Engineer: The target is an archaeal thioredoxin-like fold domain-containing protein: MILKLFIKKDCPKYPAAKALIKHVENRIKTDILDMDTVEGLSEALYYDAIASSIIILDHDKNIVGRFIDDMPSVEELNKLAK

The starting nanobody, numbered sequentially along its chain, is: QVQLVETGGGSVQAGDSLTLSCAASERVYSIIAAGWYRQVPGKEREPVAALLVEDDKPNYADSVEGRFTISRDNAKNTMYLRMSSLKPEDTAVYYCAALKRVGGRYYKSYWGQGTQVTVSS

Here is the predicted structure of the unmutated complex.
Amino acid sequence: MILKLFIKKDCPKYPAAKALIKHVENRIKTDILDMDTVEGLSEALYYDAIASSIIILDHDKNIVGRFIDDMPSVEELNKLAK
Amino acid sequence: QVQLVETGGGSVQAGDSLTLSCAASERVYSIIAAGWYRQVPGKEREPVAALLVEDDKPNYADSVEGRFTISRDNAKNTMYLRMSSLKPEDTAVYYCAALKRVGGRYYKSYWGQGTQVTVSS
Repeated sequence: MILKLFIKKDCPKYPAAKALIKHVENRIKTDILDMDTVEGLSEALYYDAIASSIIILDHDKNIVGRFIDDMPSVEELNKLAK
Repeated sequence: QVQLVETGGGSVQAGDSLTLSCAASERVYSIIAAGWYRQVPGKEREPVAALLVEDDKPNYADSVEGRFTISRDNAKNTMYLRMSSLKPEDTAVYYCAALKRVGGRYYKSYWGQGTQVTVSS
């Protein structure tokens, strides 16, 4: 399972997103995408995401979670993890 | 519904310049981001240039930095990719894309059908 976090400079929800990632980073591969880069912004276009969003993929790259300008709880993440 | 159409592709020689255009089918409000991608057959589509509208700060892939320029004409609802000092490695199908807010927290990207750029040595 992969958690993609979309950020940009001075994103207000970034501290909460970092705390969430810290709780799950040992169990879930995390990919932090900086929208101030061409790569990060291009993935945002691909996943229909903006800053402060989390996209969760299974091992087949299917989207199993979509939190646009929002954060899942740890409990929600645990339900998505196997 | 929004449709994006790329124009300006073609065959040129190494060192030439070419400008691609990406026109929206209607005036589009609430565009968050826009970009250009390219794809060589048998390879995955890769990013070339992208822009966050609110920052008006373009970002480029390392392979095109200093040679390509992304820009917008708000009056024409059109995005451009100016390509200079073209190399055979720039040969690809070029796609434009835009991310639009379509309601509340709902965002949707729109993609063009692509335009071929061929650069001969």

Analyst: Every structure and outcome here is predicted rather than measured.

Engineer: What do L52I in CDR2 and S109H in CDR3 do together?

Analyst: They are expected to reduce affinity sharply. In the parent, Leu52 rests against target Lys8, Met35 and Leu41, while Ser109 hydrogen-bonds to target Asp48 and the Leu45 backbone. The variant has no reliable binding position. Histidine may crowd that polar site, but either substitution could be responsible.

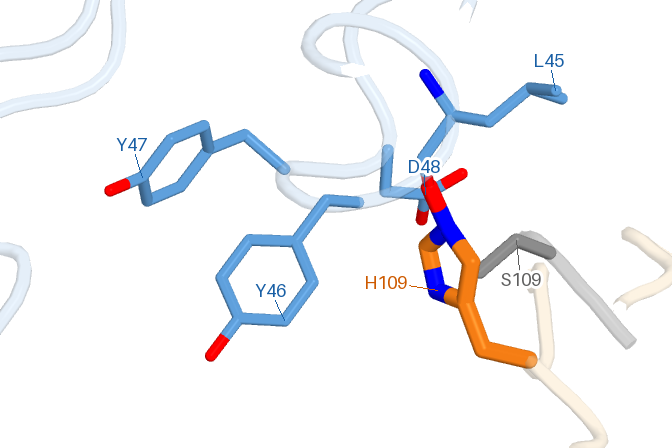
S109H near target Leu45 and Asp48, with the old side chain gray, the new one orange and target residues blue. In every panel, a dashed line is a polar contact in that particular model; the text goes by what most predictions agree on, which may be fewer bonds.

Engineer: And E54Y in CDR2 with S109Y?

Analyst: A large loss of affinity is expected, with no dependable complex. Tyrosine removes the charge behind Glu54's salt bridge to target Lys8 and puts a ring in Ser109's place. Their effects can't be separated.

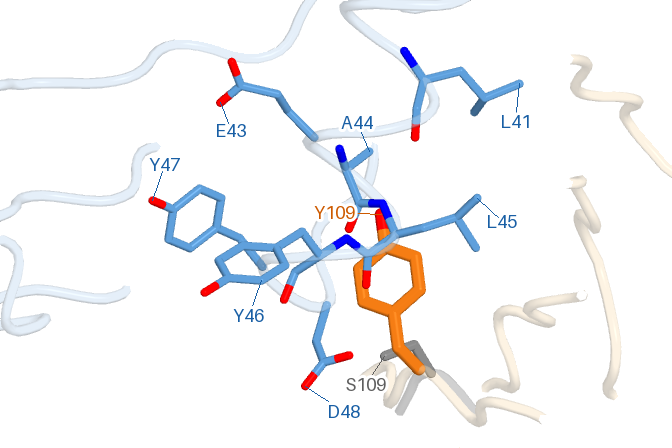
S109Y laid onto the parent's pose, near target Leu45, Tyr46 and Asp48.

Engineer: How about A34L in CDR1 with S109T?

Analyst: This pair is expected to enhance affinity and becomes the parent. Thr109 keeps serine's hydrogen bonds and adds packing against target Leu45, plausibly through its methyl group. Binder position 34 only grazes Leu45 before and after. Binder Ala33 also gains contact with Leu45, while framework Tyr37 loses its hydrogen bond to the target's Ser42 side chain. Neither substitution can take sole credit.

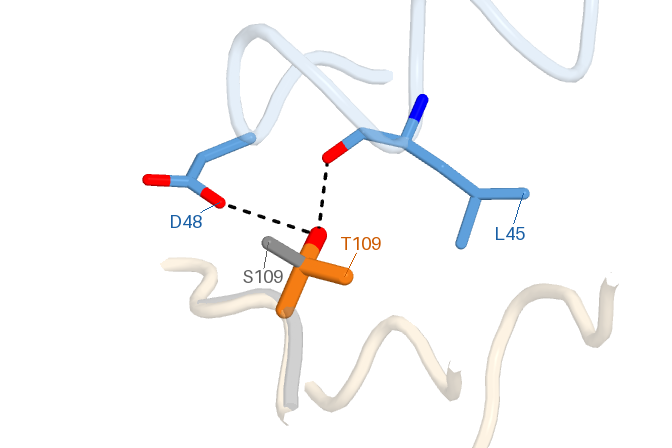
S109T beside target Leu45 and Asp48.

Engineer: What does I31V in CDR1 do?

Analyst: Predicted affinity is about the same, so the parent stays. Neither side chain touches the target consistently, though binder Ile32 now meets target Ile50.

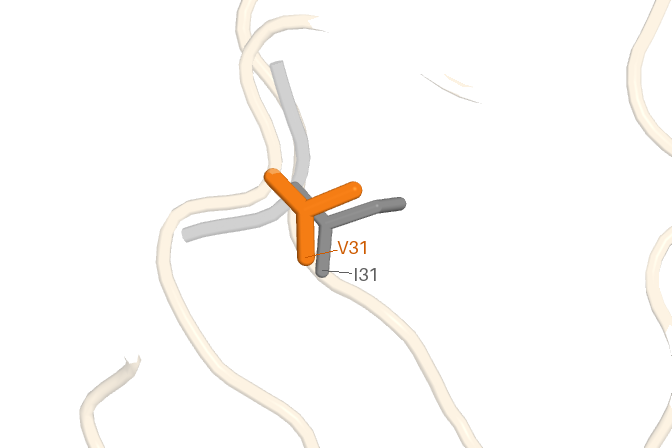
I31V, with no target residue close enough to draw.

Engineer: And L99M in CDR3?

Analyst: Little change in affinity is expected. Methionine keeps leucine's contacts with target Leu45 and Asp48 and also reaches Ala49. A flexible hydrophobic chain seems to fit without advantage, so Leu99 remains.

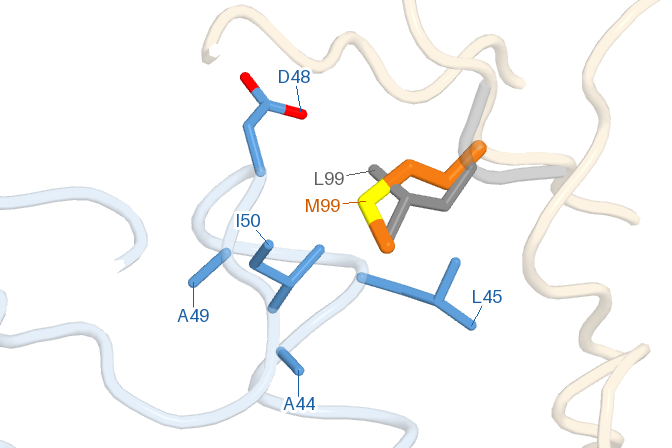
L99M near target Leu45, Asp48 and Ala49.

Engineer: What about Y107D, also in CDR3?

Analyst: It is expected to reduce affinity greatly. Tyr107 lies against target Ile50 and Ile68, and with aspartate the complex has no well-defined arrangement. A short, charged group probably can't replace the ring on that hydrophobic patch.

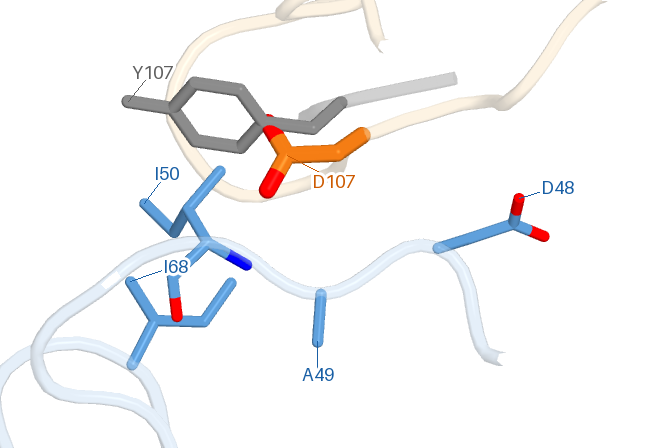
Y107D near target Ile50 and Ile68.

Engineer: How does N59R in CDR2 fare?

Analyst: Affinity is expected to rise, and this becomes the parent. Asparagine touches target Thr37 and Val38. Arginine keeps those contacts, extends along Asp36 and Leu41, forms a salt bridge with Asp36 and hydrogen-bonds to the Met35 backbone. Its reach and charge apparently outweigh sitting near the target's positive Lys8.

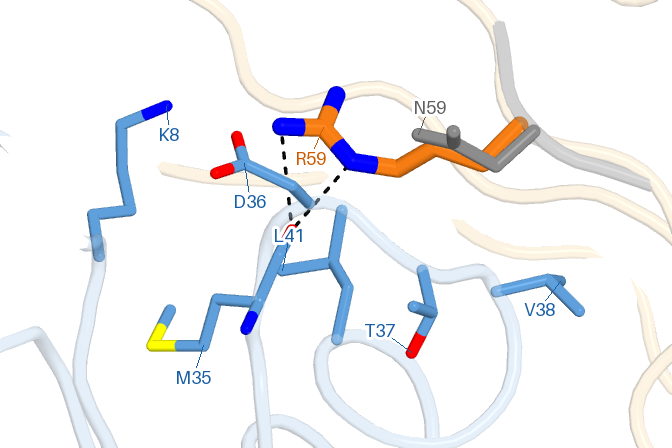
N59R among target Lys8, Met35, Asp36, Thr37, Val38 and Leu41.

Engineer: What happens with L52D?

Analyst: The predicted affinity hardly moves. Leucine's packing against target Lys8 and Leu41 gives way to a salt bridge with Lys8, perhaps an even trade. The parent keeps Leu52.

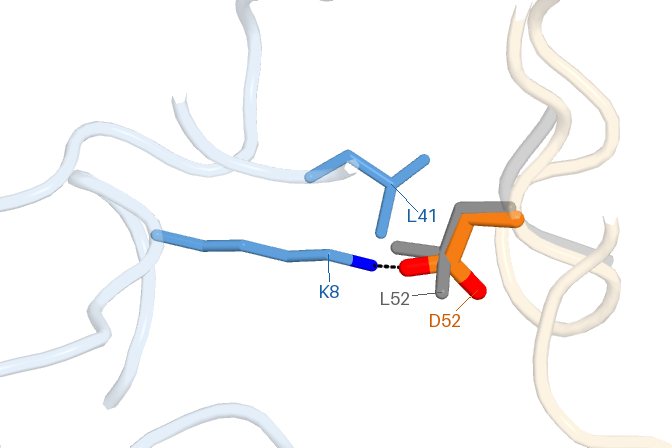
L52D beside target Lys8 and Leu41.

Engineer: And D55L in CDR2 with K108Y in CDR3?

Analyst: Together they are expected to reduce affinity substantially. Asp55 forms a salt bridge with target Lys8, despite lying near negative Asp36; leucine merely brushes Asp36. Binder Arg59 also loses its contacts with target Met35 and Leu41, although binder Glu54 pairs with Lys8. Position 108 stays marginal to target Asp48. The lost charge at 55 is a plausible cause, but isn't isolated.

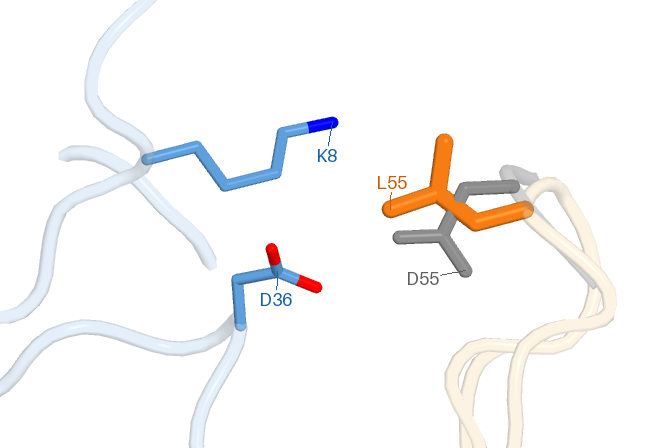
D55L near target Lys8 and Asp36.

Engineer: What about G35Y in CDR1?

Analyst: A steep drop in affinity is expected. Gly35 only skims target Leu45, and the tyrosine variant finds no convincing docking position. There may be no room for a ring there.

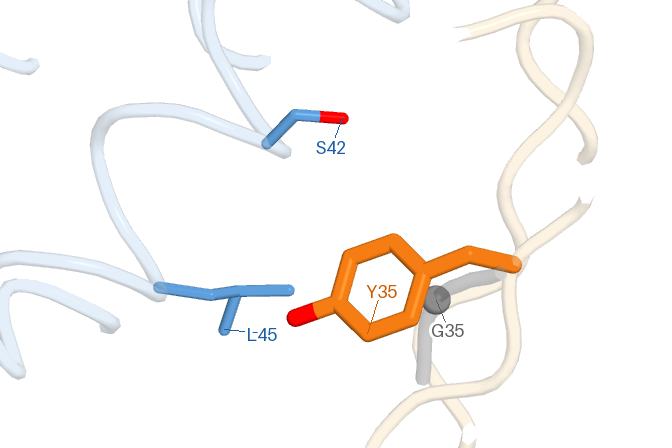
G35Y near target Ser42 and Leu45.

Engineer: And L52P?

Analyst: Proline is expected to reduce affinity markedly. It retains contact with target Leu41 but loses Lys8, and binder Asp55 loses its salt bridge to that lysine too. Since aspartate is tolerated at 52, proline's backbone constraint may be distorting CDR2.

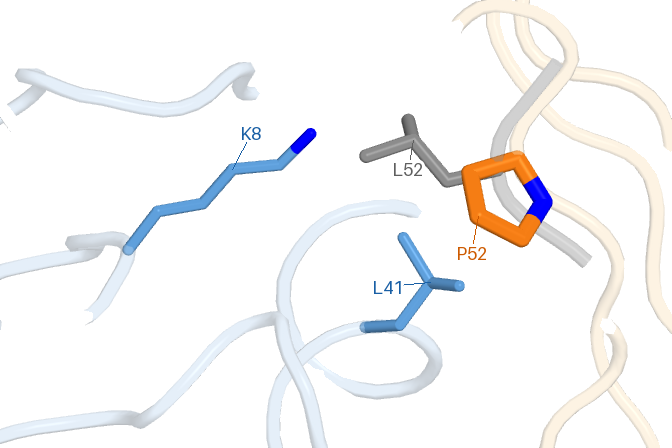
L52P beside target Lys8 and Leu41.

Engineer: What do L51I in CDR2 and L99F give?

Analyst: Much weaker binding is predicted. Phe99 keeps leucine's contact with target Leu45 but loses Asp48, while position 51 remains peripheral to target Leu41. The nanobody shifts, separating its Ala50 from Leu41 and its Leu52 from target Lys8. The rigid ring may fit less well than leucine or methionine, though L51I could contribute.

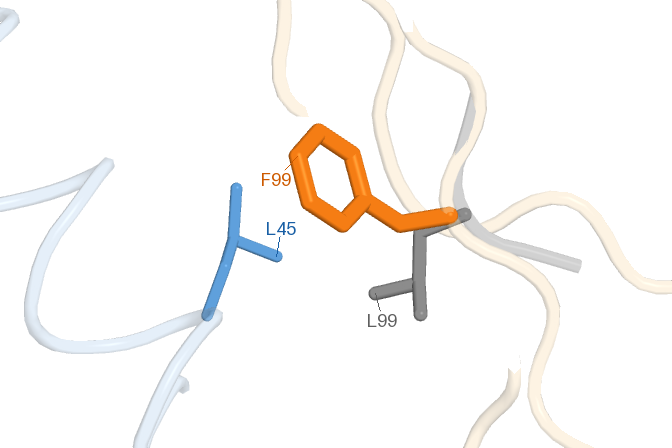
L99F near target Leu45, with the parent laid onto the new pose.

Engineer: What about I31V now that the parent carries Arg59?

Analyst: Expected affinity is essentially unchanged. The position still has no lasting target contact, and Ile31 stays.

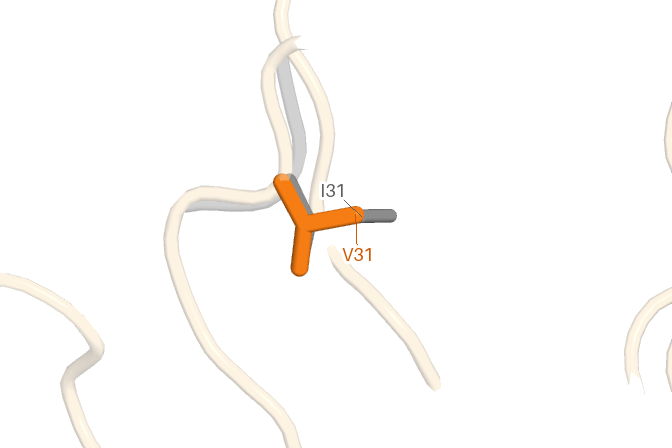
I31V, with no target residue within drawing range.

Engineer: And L99M on this parent?

Analyst: It is expected to leave affinity much as it is. Methionine again adds target Ala49 to the Leu45 and Asp48 contacts, and isn't carried forward.

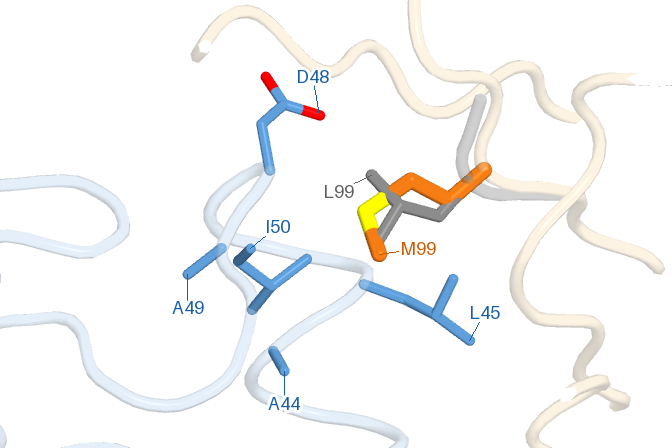
L99M beside target Leu45, Asp48 and Ala49.

Engineer: What does A50L in CDR2 do?

Analyst: It is expected to enhance affinity, making this the parent. Alanine touches only target Leu41, whereas leucine also reaches Val38 and Ser42, probably filling space against that helix. In the framework, Tyr37 regains its hydrogen bond to the Ser42 side chain and meets target Tyr46, and Pro47 meets Val38. Binder Ala33 loses contact with target Leu45.

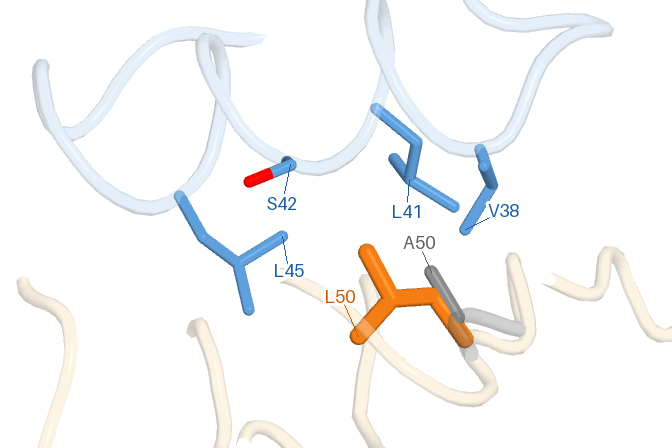
A50L against target Val38, Leu41 and Ser42.

Engineer: How about L52R with K108R?

Analyst: No real change in affinity is expected, so the parent stands. Arg52 keeps leucine's contacts with target Lys8 and Leu41 and adds a salt bridge to Asp36. Meanwhile, binder Glu54 replaces Asp55 as Lys8's partner, and position 108 still scarcely reaches target Asp48. The gains and losses may cancel.

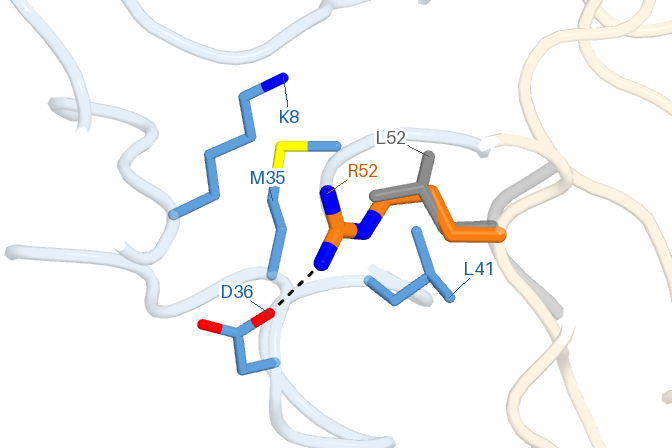
L52R near target Lys8, Asp36 and Leu41.

Engineer: And L50F with R59Q?

Analyst: That combination is expected to reduce affinity. Phe50 adds target Leu45 to leucine's contacts. Gln59 still lies along target Asp36, Thr37 and Val38, but gives up the salt bridge, the Met35 hydrogen bond and the Leu41 contact. Those losses are a reasonable suspect, though phenylalanine's own effect is unknown.

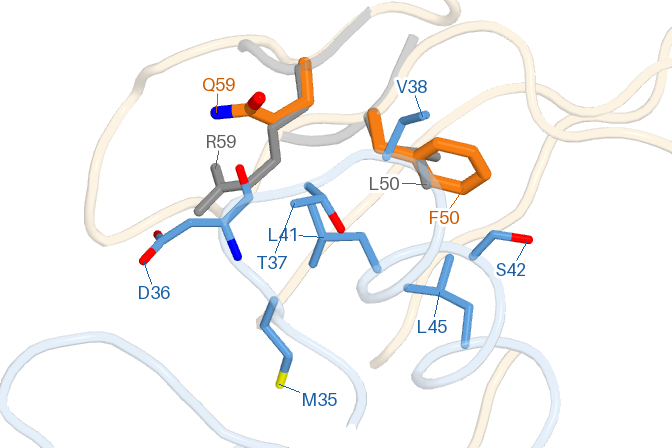
L50F and R59Q near target Asp36, Val38, Leu41 and Leu45.

Engineer: Which design comes out best overall?

Analyst: The one carrying A34L, A50L, N59R and S109T, with a confidently modelled interface and far better predicted binding than the start: QVQLVETGGGSVQAGDSLTLSCAASERVYSIIALGWYRQVPGKEREPVALLLVEDDKPRYADSVEGRFTISRDNAKNTMYLRMSSLKPEDTAVYYCAALKRVGGRYYKTYWGQGTQVTVSS

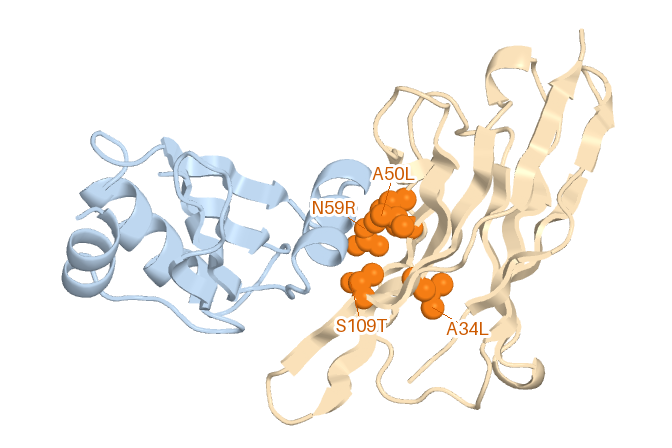
The final complex, with the target pale blue, the binder pale orange and side chains that differ from the start as orange spheres.

Engineer: So what does this target want from a binder?

Analyst: The predictions favor close hydrophobic packing along the target's helical stretch from Val38 to Tyr46, with polar contacts on either side. Binder Leu50 and Leu99 cover that stretch, supported by framework Tyr37, Pro47 and Trp111, while Tyr107's ring covers target Ile50 and Ile68.

On one side, they favor a long, positive side chain at binder position 59 for target Asp36, and an acidic CDR2 partner for target Lys8, such as Asp55. On the other, they favor a small hydroxyl-bearing residue such as Thr109 for target Asp48 and the Leu45 backbone. Binder position 52 tolerates leucine or either charge, 99 accepts methionine, and valine at 31 makes little difference.

They argue against tyrosine at binder position 35, proline at 52 and aspartate at 107. Rings at 99 or 109, leucine at 55 and glutamine at 59 also look unfavorable, though that evidence comes only from paired substitutions.